Reshaping an antibody against a helix-turn-helix domain

The target is a helix-turn-helix domain from Pseudomonadota: MNTIQASKLFESLSSPIRLAIFQQLTAAGSTGMIAGDLAKQLNLAPNNVSFHLKSLLHSGLVRVVQEGRHMRYFAELDLMMALTHFLTQNCCSQTGESCQ

The starting antibody Fv, numbered sequentially along each chain, is: VH: QVQLVQSGAEVKKPGSSVKVSCKASGGGFGSYTFSWVRQAPGQGLEWMGWIYAGVDYTNYAQKFQGRVIITADESSNTAYMELNSLKSEDTAVYYCAKVNSSLEKEKGKPVLVEKMIWGQGTMVTVSS VL: DIVLTQTPLSLPVSLGDQASISCRSSQSLLYSDGYTYLHWYLQKPGQSPKLLIYKVSKRDSGVPDRFSGSGSGTDFTLKISRVEAEDLGVYFCSQFKFFYSQTFGAGTKLELK

Modelled complex:
Amino acid sequence: MNTIQASKLFESLSSPIRLAIFQQLTAAGSTGMIAGDLAKQLNLAPNNVSFHLKSLLHSGLVRVVQEGRHMRYFAELDLMMALTHFLTQNCCSQTGESCQ
Amino acid sequence: QVQLVQSGAEVKKPGSSVKVSCKASGGGFGSYTFSWVRQAPGQGLEWMGWIYAGVDYTNYAQKFQGRVIITADESSNTAYMELNSLKSEDTAVYYCAKVNSSLEKEKGKPVLVEKMIWGQGTMVTVSS
Amino acid sequence: DIVLTQTPLSLPVSLGDQASISCRSSQSLLYSDGYTYLHWYLQKPGQSPKLLIYKVSKRDSGVPDRFSGSGSGTDFTLKISRVEAEDLGVYFCSQFKFFYSQTFGAGTKLELK
Repeated sequence: MNTIQASKLFESLSSPIRLAIFQQLTAAGSTGMIAGDLAKQLNLAPNNVSFHLKSLLHSGLVRVVQEGRHMRYFAELDLMMALTHFLTQNCCSQTGESCQ
Repeated sequence: QVQLVQSGAEVKKPGSSVKVSCKASGGGFGSYTFSWVRQAPGQGLEWMGWIYAGVDYTNYAQKFQGRVIITADESSNTAYMELNSLKSEDTAVYYCAKVNSSLEKEKGKPVLVEKMIWGQGTMVTVSS
Repeated sequence: DIVLTQTPLSLPVSLGDQASISCRSSQSLLYSDGYTYLHWYLQKPGQSPKLLIYKVSKRDSGVPDRFSGSGSGTDFTLKISRVEAEDLGVYFCSQFKFFYSQTFGAGTKLELK
């Protein structure tokens, strides 16, 4: 991962609403959540949640699959872990301790 | 449901480059991940790398690091693989593949399932 | 790097025989989510690989029940209970988890005696 790739992920997470959505999806794990449940949980309008989900989908931080009449959303944890590793990979190199 | 169509066969000279395209059509919102795999005549499958197109995040197999460039155009849902400094041993069928996501029920719960959808392959021949 | 070792590399059979193909991984394919990401493909001449079995034992849509997958950790097996003519070709095991590298076994050619 390089700075350009990381910057795109941070741009997608730069909203308090998108951070809150991502945290809800992280907590849901492999079961995921539908947009209506996200809207209820966050006390937001459904169209507002759907708008922010599009940004998260575009960045790849969120996956989506059709479930009948609903769309079910999932957090992409491996991409988030890659971003976290990018941020911390050299933070302790000056002290001789690992930031692992 | 999702279909991958690759560009046509190519004949190249040693030392040149090739760029193969892979256009995805059909399917819903899902992964923007494209993987490239090659197969030399009479040999097995060899992974080259993949791209997560949304953020242009790439992961290359060590063997191809420095020679392969994988890119994507999100607006056309098309991935590209460019292989530089071609040698005769690069003669192979080059496959693209896309991750396709679906839901299956396990014990009554929806579970995300990810499967690879393969393109038809592109023959690249490198000859003097 | 994960290495997948298939045995045998060639498996001559008669139609109606049971066939068994082994795949061994250099390290465990069990992830922290409790799933094992080992898959099986069949490739016929001039065709791209076709998925048969995903996540060790799950048959892809349209795959006959004469195909079964088993195993855990590092040792995996594909079995065909009664080989039919349409089953002939090259079988590959593969490890694949999103964001990780892919690896393929060298292949096992299922062919008539």

All structures and outcomes here are computed, not measured, and real binding may differ.

Does heavy L112Y leave binding unchanged? Prediction: no, binding goes down. In the starting design, heavy Leu112 of CDR-H3 rests against target Phe74. The tyrosine variant cannot be placed reliably on the target, so its contacts are unknown, though a broad, rigid ring may fit poorly here. The starting design remains the parent, the best design so far and the base for the next swap.

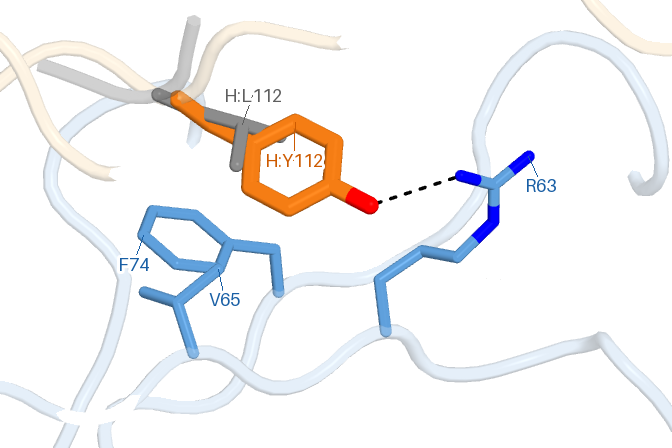
Heavy L112Y near target Arg63, Val65 and Phe74, with the old side chain gray, the new one orange and target residues blue. The close-ups each come from a single predicted structure, whose polar contacts are dashed; a bond that most other predictions lack is treated as absent in the text.

True or false: compared with the parent, light F98I changes binding very little? Prediction: false, binding deteriorates. Light Phe98 in CDR-L3 lies against target Glu76. With isoleucine there, no dependable arrangement of the complex emerges, and the contacts leave the reason unclear. The swap is dropped.

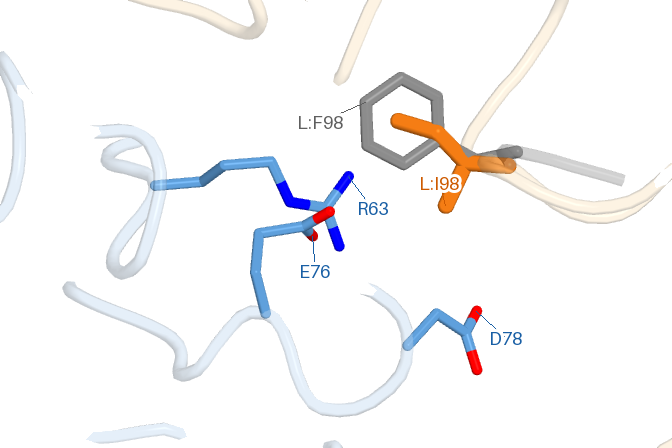
Light F98I near target Arg63, Glu76 and Asp78.

Does heavy V55D give better affinity than the parent has? Prediction: no, poorer affinity. Heavy Val55 in CDR-H2 nestles against target Lys8, Leu9 and Ser59, whereas the variant's placement is uncertain. Despite the nearby lysine, this patch probably prefers a nonpolar side chain, since a carboxylate is costly to remove from water. Valine stays.

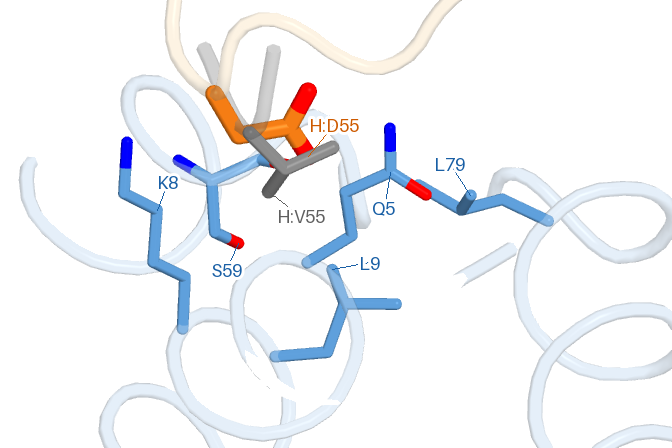
Heavy V55D laid onto the parent's pose, near target Lys8, Leu9 and Ser59.

How does heavy L112R stack up against the parent on binding? Prediction: ahead of it. Arginine keeps leucine's contact with target Phe74 and adds a salt bridge to target Glu76, while its backbone hydrogen-bonds to that of target Ser30. A flexible stalk with a charged tip seems to suit a ring beside an acid, enough to offset the nearby positive charge of target Arg63. This variant becomes the parent.

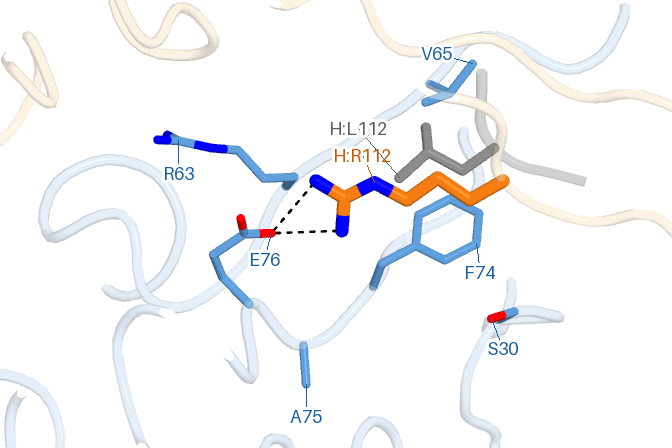
Heavy L112R near target Ser30, Arg63, Phe74 and Glu76.

How would you rate heavy G30L with heavy V55I as a change to binding? Prediction: neutral, most likely. Heavy Gly30 in CDR-H1 grazes target Leu57 and Arg63, and leucine finds no lasting partner there. Heavy Ile55 keeps valine's contacts in this parent, target Leu9 and Ser59, and adds target Lys8 and Leu79. Heavy Tyr57 also reaches target Ala82. The extra packing brings no clear net benefit, so the parent stands.

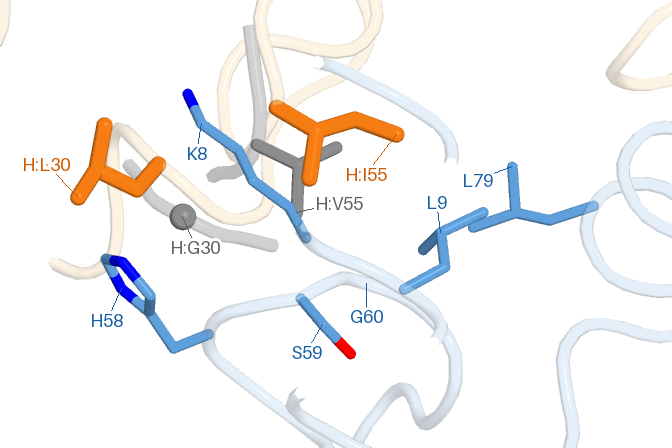
Heavy V55I and G30L, shown with target Lys8, Leu9, Ser59 and Leu79.

What is the binding consequence of combining heavy G30P, S101R and R112K? Prediction: greatly reduced binding. In the parent, heavy Gly30 skims the target, heavy Ser101 of CDR-H3 brushes target Val65, and heavy Arg112 engages target Ser30, Phe74 and Glu76. The variant has no trustworthy placement. Proline could strain its loop, arginine could crowd the site, or lysine could be a poor substitute, but these causes cannot be separated. None of the swaps is kept.

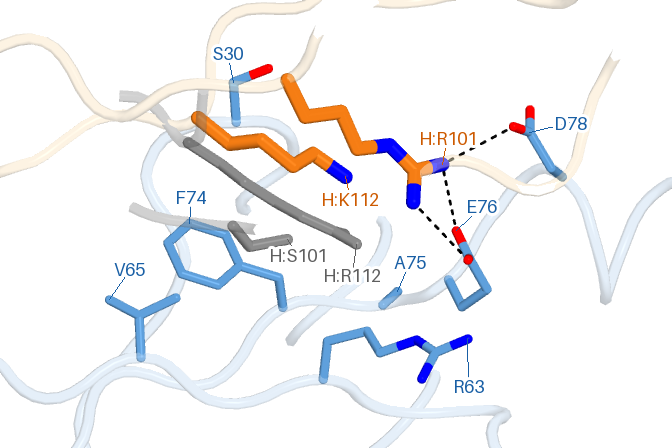
Heavy R112K and S101R near target Arg63, Val65, Phe74 and Glu76.

Do heavy L103F and light Y31F together leave binding unchanged? Prediction: no, binding goes down sharply. Heavy Leu103 in CDR-H3 sits on a strand surface formed by target Val65, Glu67, Arg72 and Phe74, while light Tyr31 in CDR-L1 has no regular partner. Where the variant would sit is unresolved. An oversized ring at heavy 103 is a plausible cause, although the light swap may contribute. Both are discarded.

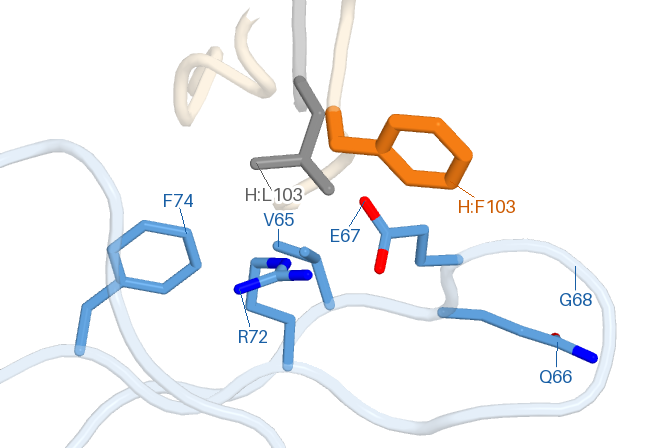
Heavy L103F near target Val65, Glu67, Arg72 and Phe74.

True or false: heavy Y32R with heavy L103V changes binding very little? Prediction: false, binding improves greatly. Heavy Tyr32 in CDR-H1 only brushes target Arg63. Arginine lies against that residue despite their like charges, and hydrogen-bonds to the backbone of target Leu57 and His58. Heavy Val103 retains leucine's partners with less bulk.

Elsewhere, heavy Val55 and Pro110 gain backbone hydrogen bonds to target Gln5 and Thr31, respectively. Heavy Tyr57 trades target Gln5 for Ala82, which light Phe99 releases. Arginine's ability to donate hydrogen bonds to backbone oxygens may matter, but neither swap can be credited alone. Both enter the new parent.

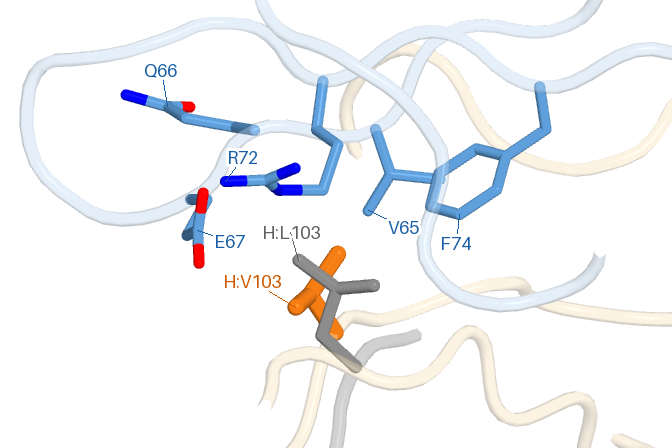
Heavy L103V near target Val65, Glu67, Arg72 and Phe74.

Do heavy S31G, G54P and V55I together give better affinity than the parent has? Prediction: yes, better affinity. Heavy Gly31 gives up serine's faint contact with target Arg63. In CDR-H2, heavy Pro54 meets target Gly60 where glycine had no stable contact, and heavy Ile55 covers target Gln5, Lys8 and Leu9, where this parent's valine reaches only Gln5.

Heavy Tyr57 gains target Gln5 and Leu79, while light Phe98 leaves target Glu76 and backbone hydrogen bonds from heavy positions 30 and 55 disappear. A stiffer, more nonpolar loop may fit better, though isoleucine's earlier combination came out level and its own share is unknown. All three swaps carry forward.

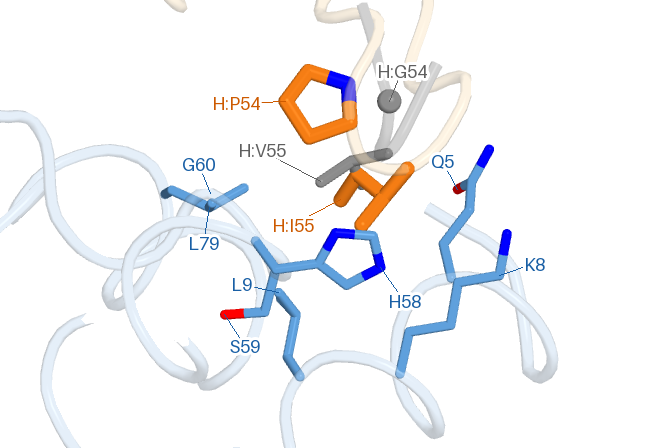
Heavy V55I and G54P near target Gln5, Lys8, Leu9 and Gly60.

How does light F98P stack up against the parent on binding? Prediction: roughly level. Phenylalanine and proline both merely graze target Asp78, and heavy Ile55 loses target Gln5. Light 98 is peripheral in this parent, which may explain why proline is tolerated although isoleucine fares badly in the starting design. Phenylalanine stays.

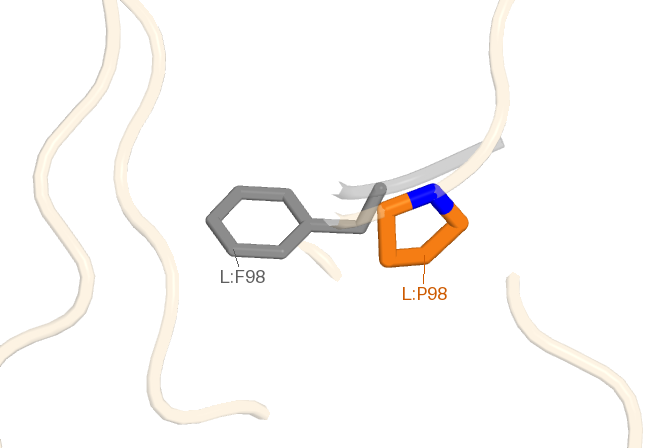
Light F98P, with no target residue close enough to draw.

How would you rate heavy F29Y with heavy E114D as a change to binding? Prediction: probably neutral. In CDR-H1, heavy Tyr29 keeps phenylalanine's contact with target Val64, adds a hydrogen bond between their backbones and reaches target Leu57. In CDR-H3, heavy Asp114 preserves glutamate's salt bridge to target Arg63 without its close approach to the like-charged target Glu76.

Heavy Arg32 also bonds to the backbone of target Val62, and light Phe98 meets target Arg63. However, heavy Arg112 loses its salt bridge to target Glu76, perhaps cancelling the gains. The parent is retained.

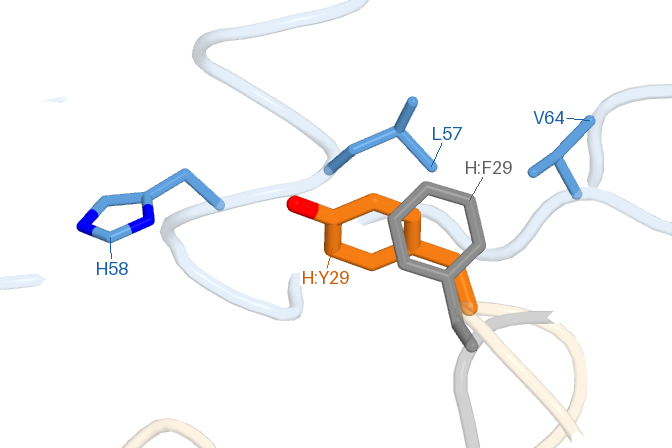
Heavy F29Y near target Leu57, His58 and Val64.

What is the binding consequence of heavy F29Y alone? Prediction: essentially unaltered binding. Tyrosine again adds target Leu57 to the existing Val64 contact, this time without the backbone bond. Either ring appears adequate, and the swap is not adopted.

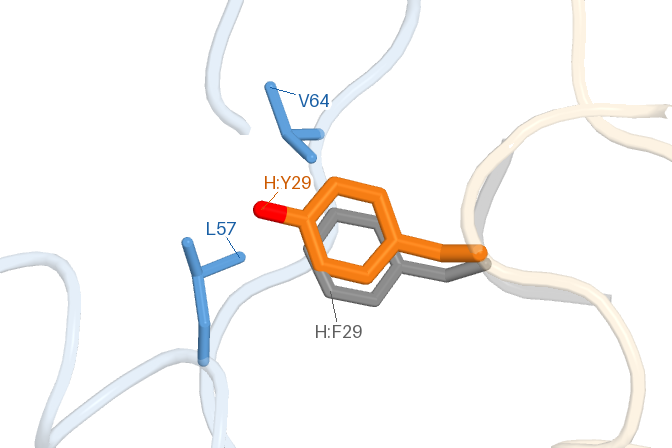
Heavy F29Y near target Leu57 and Val64.

Does heavy N100R leave binding unchanged? Prediction: yes, about unchanged. Although this position belongs to CDR-H3, neither asparagine nor arginine holds a contact with the target, so the new charge presumably has little to act on. Asparagine stays.

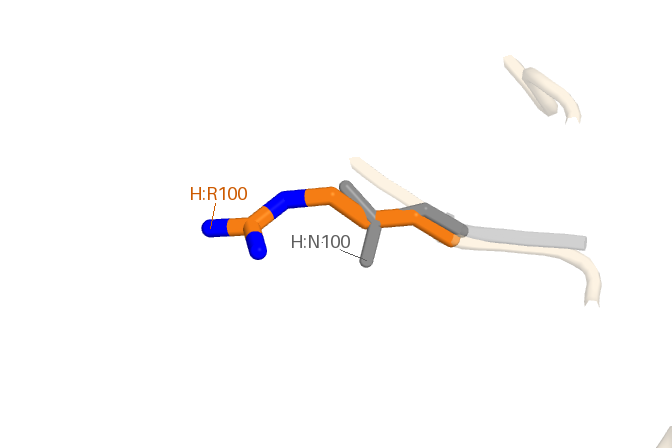
Heavy N100R, with no target residue close enough to draw.

True or false: heavy P110L with light F99Y changes binding very little? Prediction: false, binding deteriorates severely. In CDR-H3, heavy Leu110 keeps the backbone hydrogen bond to target Thr31 but loses proline's packing against target Thr31 and Arg72. In CDR-L3, light Tyr99 holds target Asp78 and Leu79 but loses phenylalanine's contact with target Glu76. Heavy Tyr57 also parts from target Ala82, and heavy Val103 from target Glu67. Proline may brace its loop, but either swap could be responsible, and both are dropped.

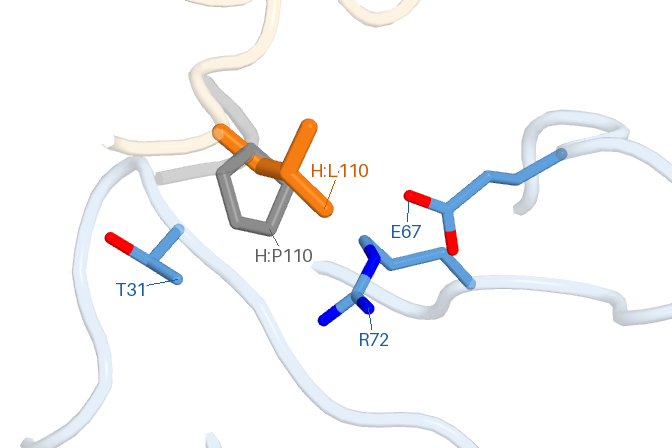
Heavy P110L near target Thr31, Glu67 and Arg72.

Does heavy Y52E give better affinity than the parent has? Prediction: no, much poorer affinity. Heavy Tyr52 in CDR-H2 lies against target Gly60 and Leu79 and hydrogen-bonds to the Gly60 backbone. Glutamate exchanges all this for a salt bridge to target Arg63. Heavy Thr33 gains a hydrogen bond to that arginine too, while heavy Tyr57 loses target Leu79. The new polar contacts apparently cannot replace a well-seated ring, so tyrosine stays.

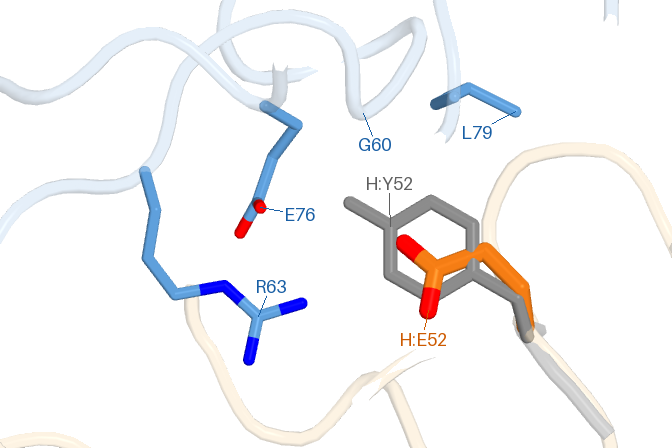
Heavy Y52E near target Gly60, Arg63 and Leu79.

How does heavy I55T stack up against the parent on binding? Prediction: far behind it. Isoleucine covers target Gln5, Lys8 and Leu9, whereas the smaller, polar threonine rests only on target Ser59. Heavy Tyr52 loses target Leu79, heavy Pro54 loses target Gly60, and heavy Arg32 loses its bond to target Leu57, although light Phe98 gains target Arg63. As with aspartate, the likely lesson is that this patch needs nonpolar bulk. Isoleucine stays.

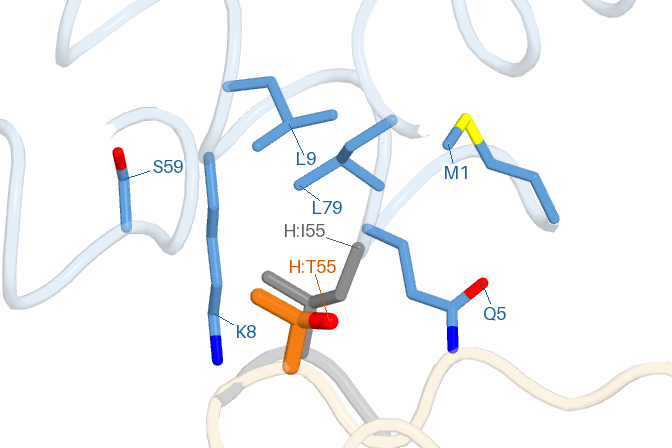
Heavy I55T near target Gln5, Lys8, Leu9 and Ser59.

The best design overall carries heavy S31G, Y32R, G54P, V55I, L103V and L112R, and is predicted to bind far better than the start: VH: QVQLVQSGAEVKKPGSSVKVSCKASGGGFGGRTFSWVRQAPGQGLEWMGWIYAPIDYTNYAQKFQGRVIITADESSNTAYMELNSLKSEDTAVYYCAKVNSSVEKEKGKPVRVEKMIWGQGTMVTVSS VL: DIVLTQTPLSLPVSLGDQASISCRSSQSLLYSDGYTYLHWYLQKPGQSPKLLIYKVSKRDSGVPDRFSGSGSGTDFTLKISRVEAEDLGVYFCSQFKFFYSQTFGAGTKLELK

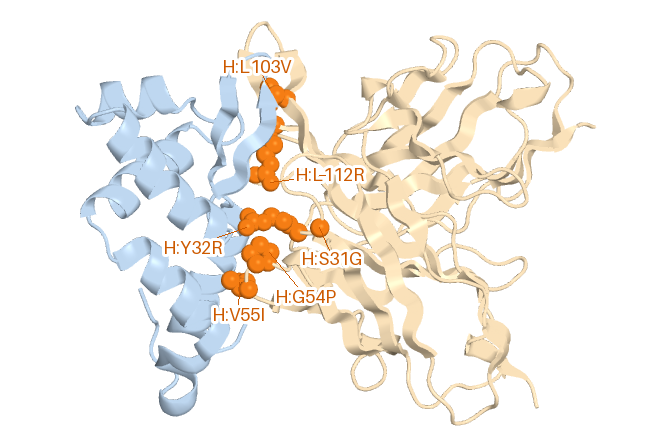
The final complex, with the target pale blue, the binder pale orange and side chains that differ from the start as orange spheres.

So what does this target want? The predictions favor nonpolar and aromatic packing from CDR-H2: heavy Tyr52 against target Gly60 and Leu79, an aliphatic residue such as isoleucine at heavy 55 against target Lys8 and Leu9, and heavy Pro54 and Tyr57 alongside. On the target's strands, they favor an aromatic ring at heavy 29 and a compact aliphatic residue at heavy 103, with heavy Pro110 against target Thr31 and Arg72.

The favored charges have specific partners. Heavy Arg112, the only swap to improve predicted binding by itself, spans target Phe74 and Glu76. Heavy Arg32 bonds to the backbone of target Leu57, an acid at heavy 114 pairs with target Arg63, and light Lys97 pairs with target Asp78, against which light Phe99 and Tyr100 also rest.

The predictions argue against aspartate or threonine at heavy 55, glutamate at heavy 52, tyrosine at heavy 112 and, in the starting design, isoleucine at light 98. Enlarging heavy 103 or replacing heavy Pro110 is also suspect, though that evidence comes only from combined swaps.